Biochemist: The target is a TGS domain-containing protein from a Dehalococcoidales bacterium.

Target sequence: MELTQLDDDAAEGFRAEFGITEPGLDRIIKLSYELLGLISFFTIASDEVKAWSIPKGTDALKAAGKIHSDMERGFIRAEVISYNDMVKCGSLSEAHKKGLLRLEGKSYIVQDGDVITFLFNV

Starting minibinder: SQEEAKKEGKKLFEKGIYNEKNVGFYLMYLVDEYDKGINVKKEAKELIEVYKKYFDYERYKMAFEELIQ

Predicted complex (target, then binder):
Amino acid sequence: MELTQLDDDAAEGFRAEFGITEPGLDRIIKLSYELLGLISFFTIASDEVKAWSIPKGTDALKAAGKIHSDMERGFIRAEVISYNDMVKCGSLSEAHKKGLLRLEGKSYIVQDGDVITFLFNV
Amino acid sequence: SQEEAKKEGKKLFEKGIYNEKNVGFYLMYLVDEYDKGINVKKEAKELIEVYKKYFDYERYKMAFEELIQ
């Protein structure tokens, strides 16, 4: 199974859990990730959710590089909403309203389910 | 190197020479200094004024707010 398909499946599971699509696949996705030693983080731009698989223990600097080398090279901060905060709020919109966004630096160890916006110098 | 680019961004800013890459490198420089525990509030406020006038302050607002807290 290619990592791209796992990432697409994880993004669909995220959308389903937080009211974007039908619930479905997140338990199967979690089991596959545990077997491979991977976690997922998510990026959201406009209406698009994208999932990124990375090894457990990856820091925010390297996670930015998974998306694009420019984000790693110009890294400033990671804006993070944790999976637990998303679950407690039930939606990204509510997490933003409650001010649950954290700023994290290069050395932050990305946690499974983190929703991240990278601030970077172009 | 990145370290040279950040130091150059600082020098150009101090000379009043502003372009988007150079001010961005200066922001990276100030974030690095802040992470070492150095007080960068005065410098950050100066950079904020330049960003508000010429560049995209809103893109980096949360980082700026951290530097001046």

Structural biologist: All structures and binding outcomes here are computed, with nothing measured experimentally.

Biochemist: The first round is Tyr34Ile + Ala63Trp. Binder Tyr34, on helix 2, grazes target Arg77; binder Ala63, on helix 4, grazes target Ile76, Leu103 and Leu119. Is the target predicted to be held more firmly than by the parent, our best design so far?

Structural biologist: No, less firmly. No reliable pose emerges; tryptophan may be too bulky there, but either replacement could be responsible.

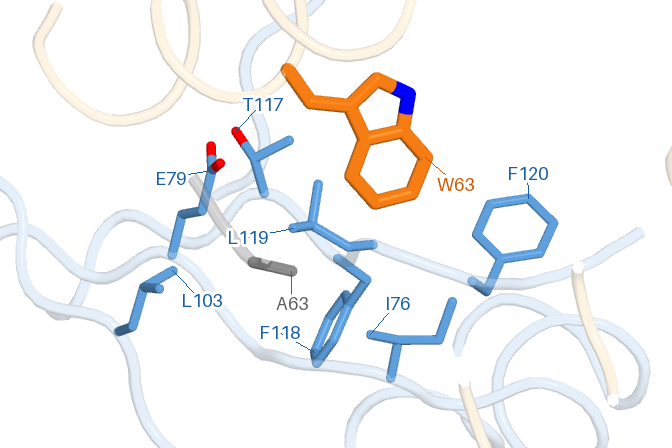
Ala63Trp is overlaid on the parent's pose, old side chain gray and new orange, with target residues including Ile76, Leu103 and Leu119 in blue. In every panel, a dashed line is a polar contact in that particular model; the text goes by what most predictions agree on, which may be fewer bonds.

Biochemist: Met28Ala replaces a helix 2 methionine lying against target Gly74, Ile76 and Asn121. Is the prediction better, worse or a tie?

Structural biologist: A tie, so the parent stays. Alanine makes no steady target contact, suggesting that methionine's packing brings little net benefit here.

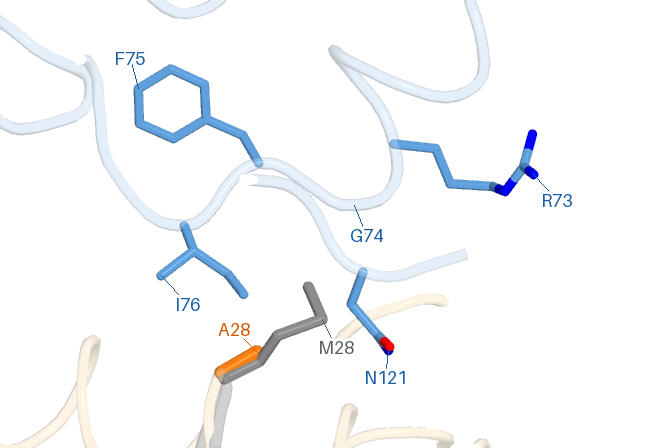
Met28Ala is shown with target Gly74, Ile76 and Asn121.

Biochemist: In Gln2Tyr + Glu20Ile, the helix 1 glutamine rests on target Arg73 and hydrogen-bonds to its backbone, while the helix 2 glutamate brushes target Asn121. A predicted improvement or regression?

Structural biologist: A regression. The binder's placement is uncertain, so contacts cannot explain the loss.

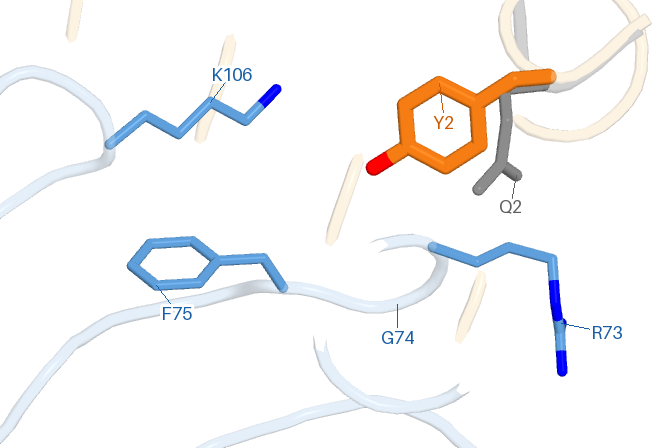
Gln2Tyr is overlaid on the parent's pose beside target Arg73 and Phe75.

Biochemist: Next is Gly24Ile + Glu66Asp. The helix 2 glycine skims target Asn121; the helix 4 glutamate salt-bridges target Arg77 and touches Leu103. Is modelled binding firmer?

Structural biologist: No, weaker, without a dependable pose. Isoleucine might crowd the interface, or the shorter aspartate might struggle to reach the arginine.

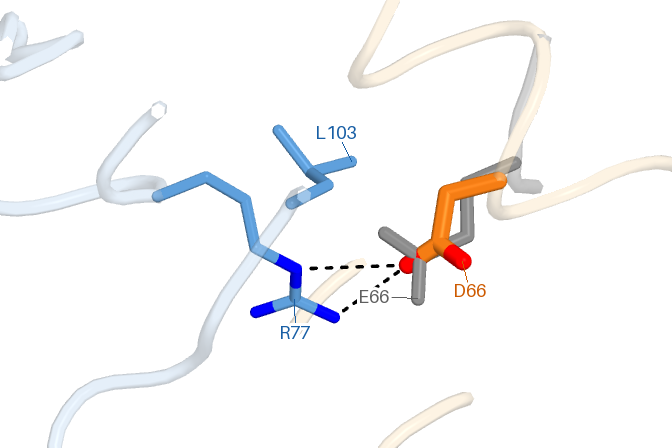
Glu66Asp is shown with target Arg77 and Leu103.

Biochemist: Tyr60Phe changes a helix 4 tyrosine that leans on target Ile76 and hydrogen-bonds to the target's Phe120 backbone. How would you tag the prediction?

Structural biologist: Worse. No convincing complex forms. Phenylalanine lacks only the hydroxyl, so that hydrogen bond probably helps position the binder.

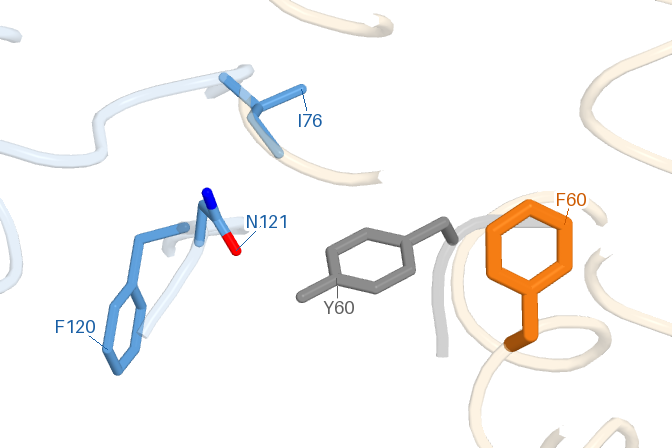
Tyr60Phe is overlaid on the parent's pose beside target Ile76 and Phe120.

Biochemist: Gln2Arg + Ala63Val revisits the glutamine on target Arg73 and the alanine near target Ile76, Leu103 and Leu119. Does computed binding improve or regress?

Structural biologist: It improves greatly, and this becomes the parent. Binder Arg2 hydrogen-bonds to the target's Phe75 backbone, despite the nearby positive charge of target Lys106. Binder Val63 nestles against target Ile76 and Arg77. Arginine's reach and valine's modest hydrophobic bulk may both help, but their shares are unknown.

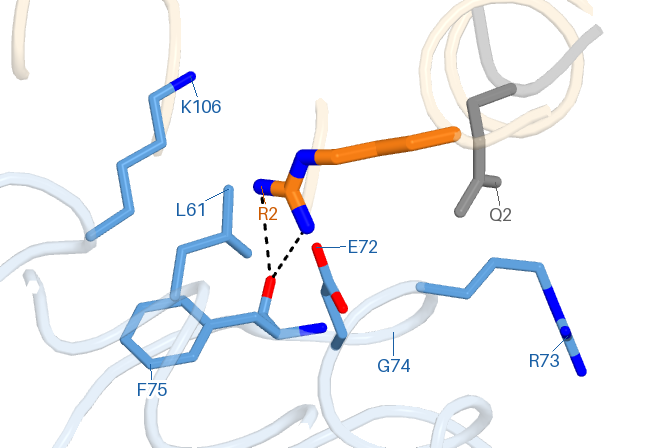
Gln2Arg is shown with target Arg73, Phe75 and Lys106.

Biochemist: Arg59Val replaces a helix 4 arginine hydrogen-bonded to the target's Phe120 backbone. Should we expect a firmer hold?

Structural biologist: No, a far weaker one is predicted. Valine only skims target Glu79 and Leu119, and its side chain cannot hydrogen-bond. New packing between binder Met62 and target His96 apparently fails to compensate.

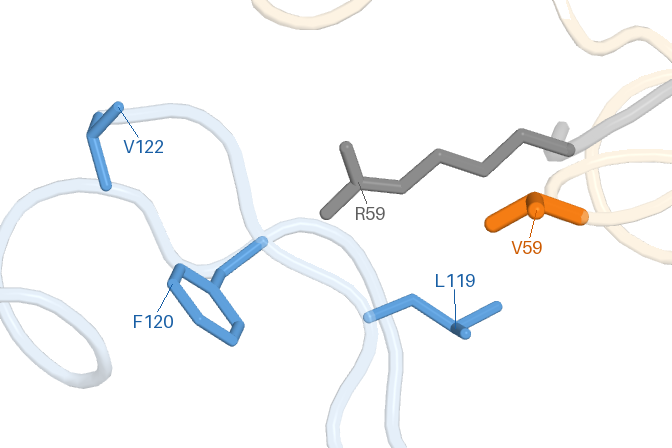
Arg59Val is shown with target Leu119, Phe120 and Val122.

Biochemist: Lys21Leu + Tyr34His alters helix 2, where the lysine's backbone hydrogen-bonds to target Asn121 and the tyrosine grazes target Arg77. Better, worse or tied in the model?

Structural biologist: Far worse, with no trustworthy pose. The old contacts explain little, since leucine could in principle keep a backbone bond.

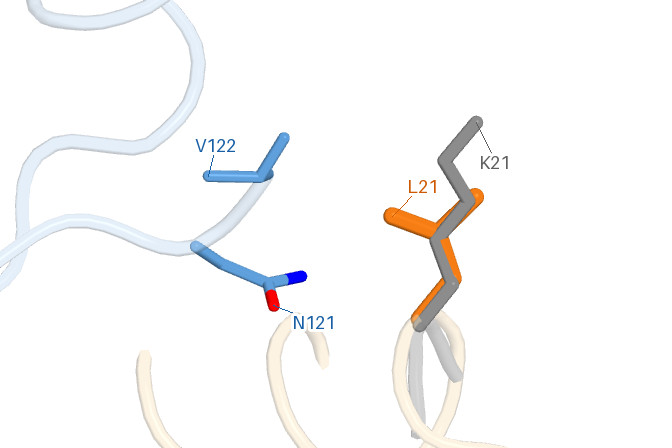
Lys21Leu is overlaid on the parent's pose beside target Asn121 and Val122.

Biochemist: Met62Lys changes a helix 4 methionine resting on target Leu103. Is that a predicted gain or loss?

Structural biologist: A gain, and it is carried forward. Lysine forms a salt bridge with target Glu79, so pairing with that acid seems more useful than the hydrophobic contact it replaces.

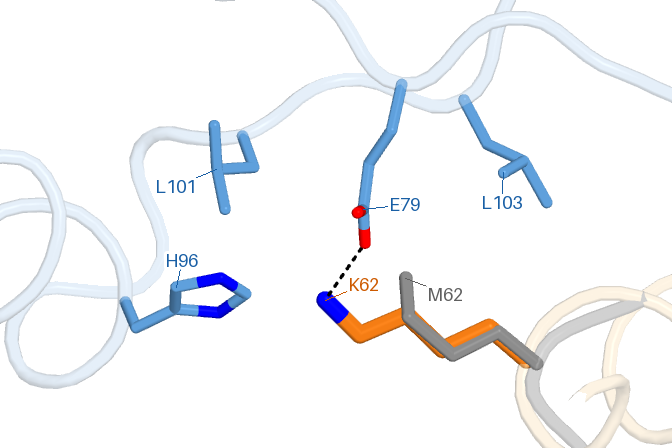
Met62Lys is shown with target Glu79 and Leu103.

Biochemist: Now Met28Ala + Val31Trp, both on helix 2. The methionine lies against target Gly74 and Ile76; the valine brushes target Ile76 and Arg77. Is the modelled grip tighter?

Structural biologist: No, far looser. Alanine grazes target Phe75 and Ile76, while tryptophan presses against target Ile76 and Arg77. Binder Arg2 gains packing with target Leu61 and Arg73, and binder Phe25 with that same arginine, but binder Glu66 loses its bridge to target Arg77. The large ring may disturb that charge pair.

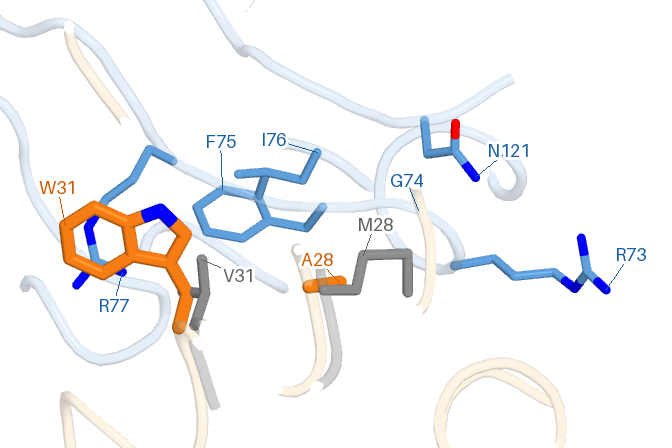
Met28Ala + Val31Trp is shown with target Gly74, Phe75, Ile76 and Arg77.

Biochemist: Arg59Glu reverses the charge of the binder residue bonded to the target's Phe120 backbone. Which label does the prediction earn?

Structural biologist: Far worse, with no settled pose. Like valine, glutamate lacks a side-chain hydrogen-bond donor, which plausibly accounts for both losses.

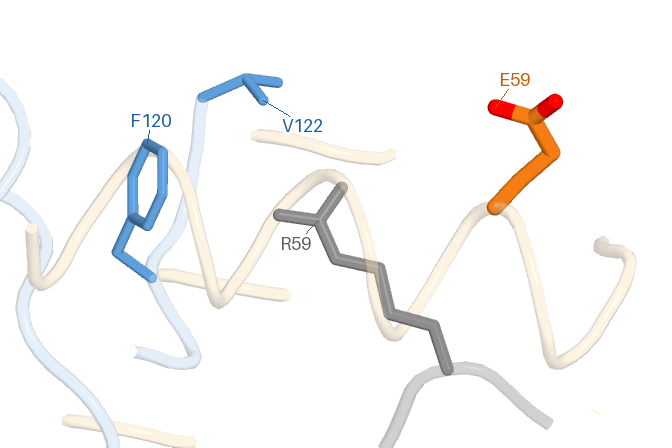
Arg59Glu is overlaid on the parent's pose beside target Phe120 and Val122.

Biochemist: In Leu27Met + Tyr34Trp, the helix 2 leucine sits against target Ile76, and the tyrosine just reaches target Arg77. Improvement or regression in expected binding?

Structural biologist: A large regression, and the placement is unreliable. Leucine's branched shape may matter, although every variant altering binder Tyr34 has also lost ground, always alongside another replacement.

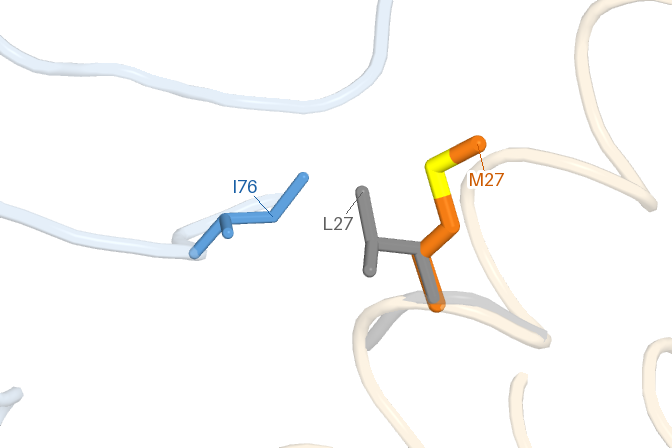
Leu27Met is overlaid on the parent's pose beside target Ile76.

Biochemist: Phe25Leu + Leu27Ala changes helix 2 residues that contact target Asn121 and Ile76, respectively. Is the target predicted to be bound more firmly?

Structural biologist: No, much less firmly, and no clear pose emerges. Shrinking both side chains probably removes hydrophobic packing, against the target or within the binder.

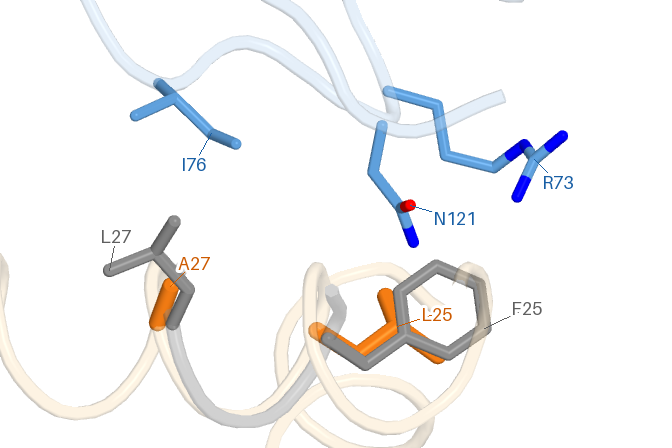
Phe25Leu + Leu27Ala is overlaid on the parent's pose beside target Arg73, Ile76 and Asn121.

Biochemist: Asp32Gln + Glu66Asp involves two salt bridges, from helix 2 to target Lys106 and from helix 4 to target Arg77. Is the computed result better, worse or level?

Structural biologist: Far worse, without a credible pose. Neutralizing one acid and shortening the other could weaken both bridges, though neither effect is isolated.

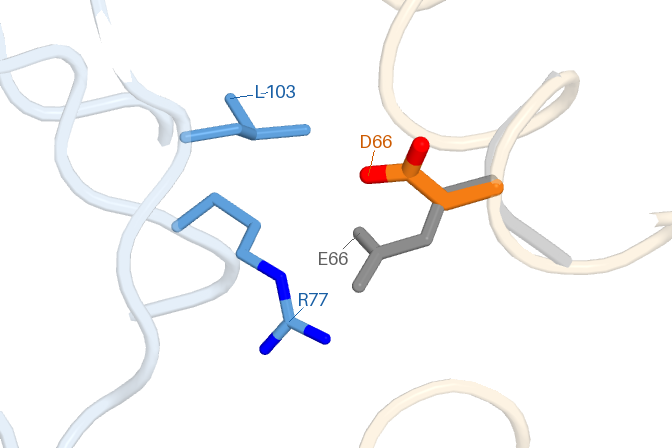
Glu66Asp is overlaid on the parent's pose beside target Arg77 and Leu103.

Biochemist: Met28Ala comes up alone on the current parent, whose methionine contacts target Gly74 and Ile76. Does predicted binding advance or regress?

Structural biologist: It advances, giving a new parent. Alanine only brushes target Phe75 and Ile76, but binder Arg2 gains packing against target Leu61 and Arg73, even as binder Lys21 nears that arginine's like charge. A smaller residue may let binder Arg2 settle in, which would fit the earlier tie, when position 2 was glutamine. The result also singles out Val31Trp as the harmful partner in the paired round.

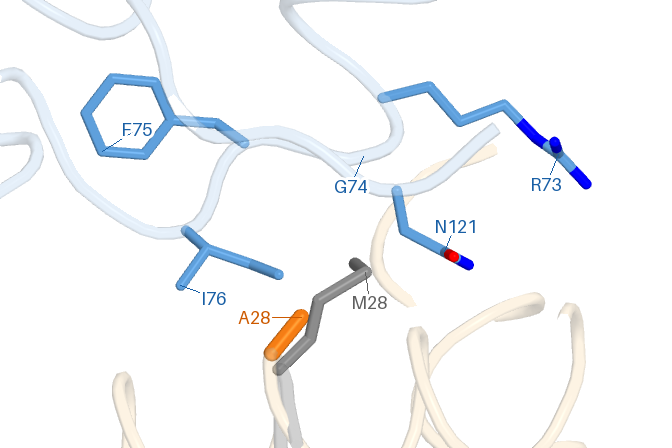
Met28Ala is shown with target Arg73, Gly74, Phe75 and Ile76.

Biochemist: Arg2Leu replaces an arginine that now lies against target Leu61, Arg73 and Phe75 and hydrogen-bonds to the target backbone at Glu72, Arg73 and Phe75. Is the computed hold stronger?

Structural biologist: No, far weaker. Leucine keeps only the packing with target Arg73. Binder Phe25 loses contact with that residue, and binder Lys21 loses its bond to target Asn121. Arginine's several donors probably anchor this whole region.

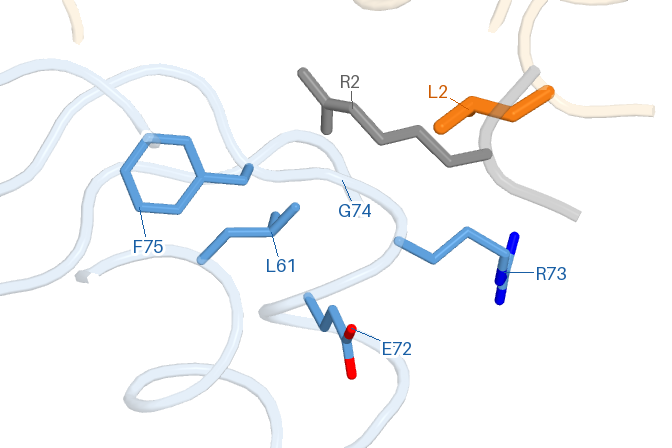
Arg2Leu is shown with target Leu61, Glu72, Arg73 and Phe75.

Biochemist: In Phe25His + Val31Glu, the phenylalanine rests on target Arg73 and Gly74, and the valine skims target Ile76 and Arg77. Your tag for this prediction?

Structural biologist: Far worse, with the pose left uncertain. Both replacements put polar groups where hydrophobic ones stood, and shielding either from water could be costly.

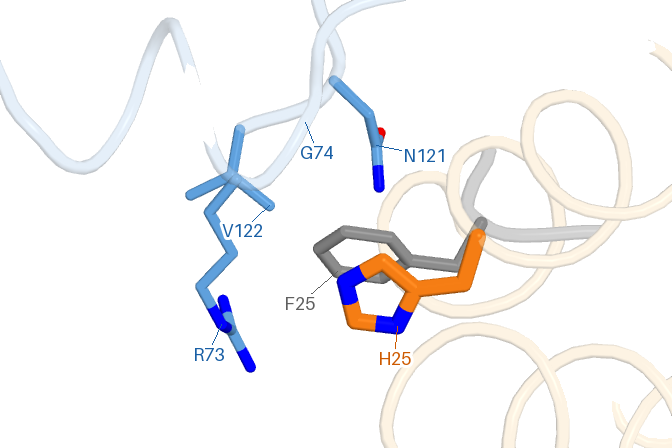
Phe25His is overlaid on the parent's pose beside target Arg73 and Gly74.

Biochemist: Asp35Phe swaps a helix 2 aspartate salt-bridged to target Arg77. A modelled improvement or regression?

Structural biologist: A large regression, with no dependable placement. The arginine likely needs a negative partner here, which an aromatic ring cannot supply.

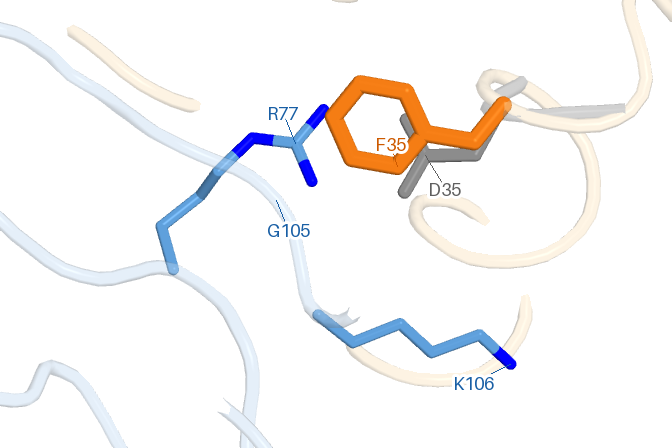
Asp35Phe is overlaid on the parent's pose beside target Arg77, Gly105 and Lys106.

Biochemist: Phe25Leu + Asp32Glu changes the ring on target Arg73 and Gly74 and the acid that touches and salt-bridges target Lys106. Is binding expected to be firmer?

Structural biologist: No, it is predicted to be much weaker. Glutamate keeps the bridge, but leucine merely grazes target Asn121. Binder Arg2 loses its packing with target Leu61, Arg73 and Phe75, while binder Glu66 gains contact with target Leu103. Losing the ring may unsettle the anchor, though the longer acid could also shift the binder.

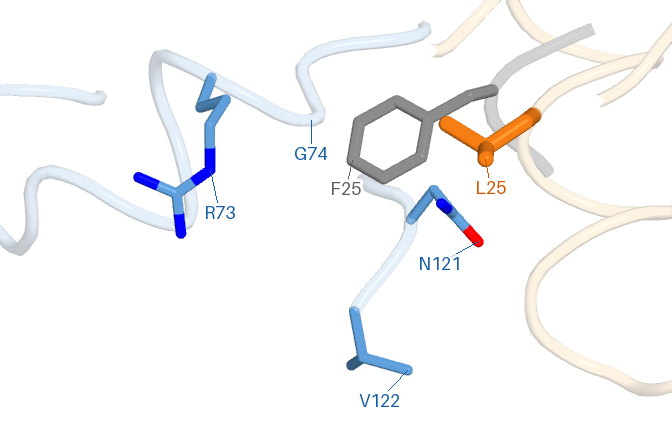
Phe25Leu is shown with target Arg73, Gly74 and Asn121.

Biochemist: Which design comes out best overall?

Structural biologist: The one carrying Gln2Arg + Met28Ala + Met62Lys + Ala63Val. It has a confidently modelled interface and is predicted to bind far better than the start.

Final sequence: SREEAKKEGKKLFEKGIYNEKNVGFYLAYLVDEYDKGINVKKEAKELIEVYKKYFDYERYKKVFEELIQ

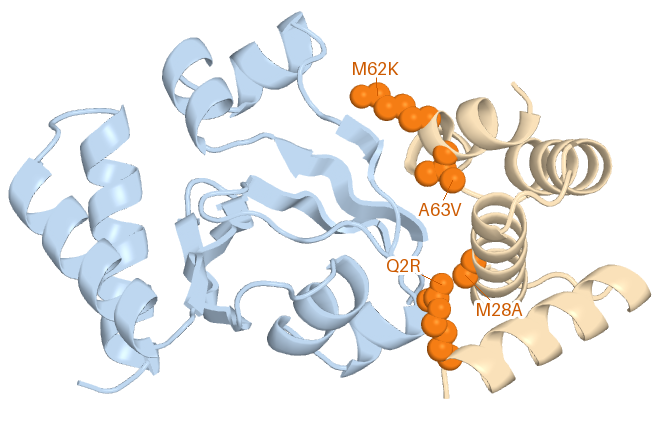
The final complex has the target in pale blue and the binder in pale orange, with side chains that differ from the start as orange spheres.

Biochemist: What does this target want from a binder?

Structural biologist: The predictions favor side chains that donate hydrogen bonds to its backbone: binder Arg2 to target Glu72, Arg73 and Phe75, and binder Arg59 and Tyr60 to target Phe120. Single replacements support all three.

They also favor complementary charges, with binder Asp35 and Glu66 at target Arg77, binder Asp32 at target Lys106, and lysine at binder position 62, although its bridge to target Glu79 is not among the final contacts. Hydrophobic packing comes from binder Leu27, Tyr60 and Val63 around target Ile76, and binder Phe25 against target Arg73 and Gly74. The evidence for binder positions 25, 27, 32, 63 and 66 rests on paired replacements, so it is less certain.

With the other retained replacements in place, the predictions prefer a small alanine at binder position 28. They argue against tryptophan at binder position 31, trading the acid at 35 for a ring, and removing any of the three donors that reach the target's backbone.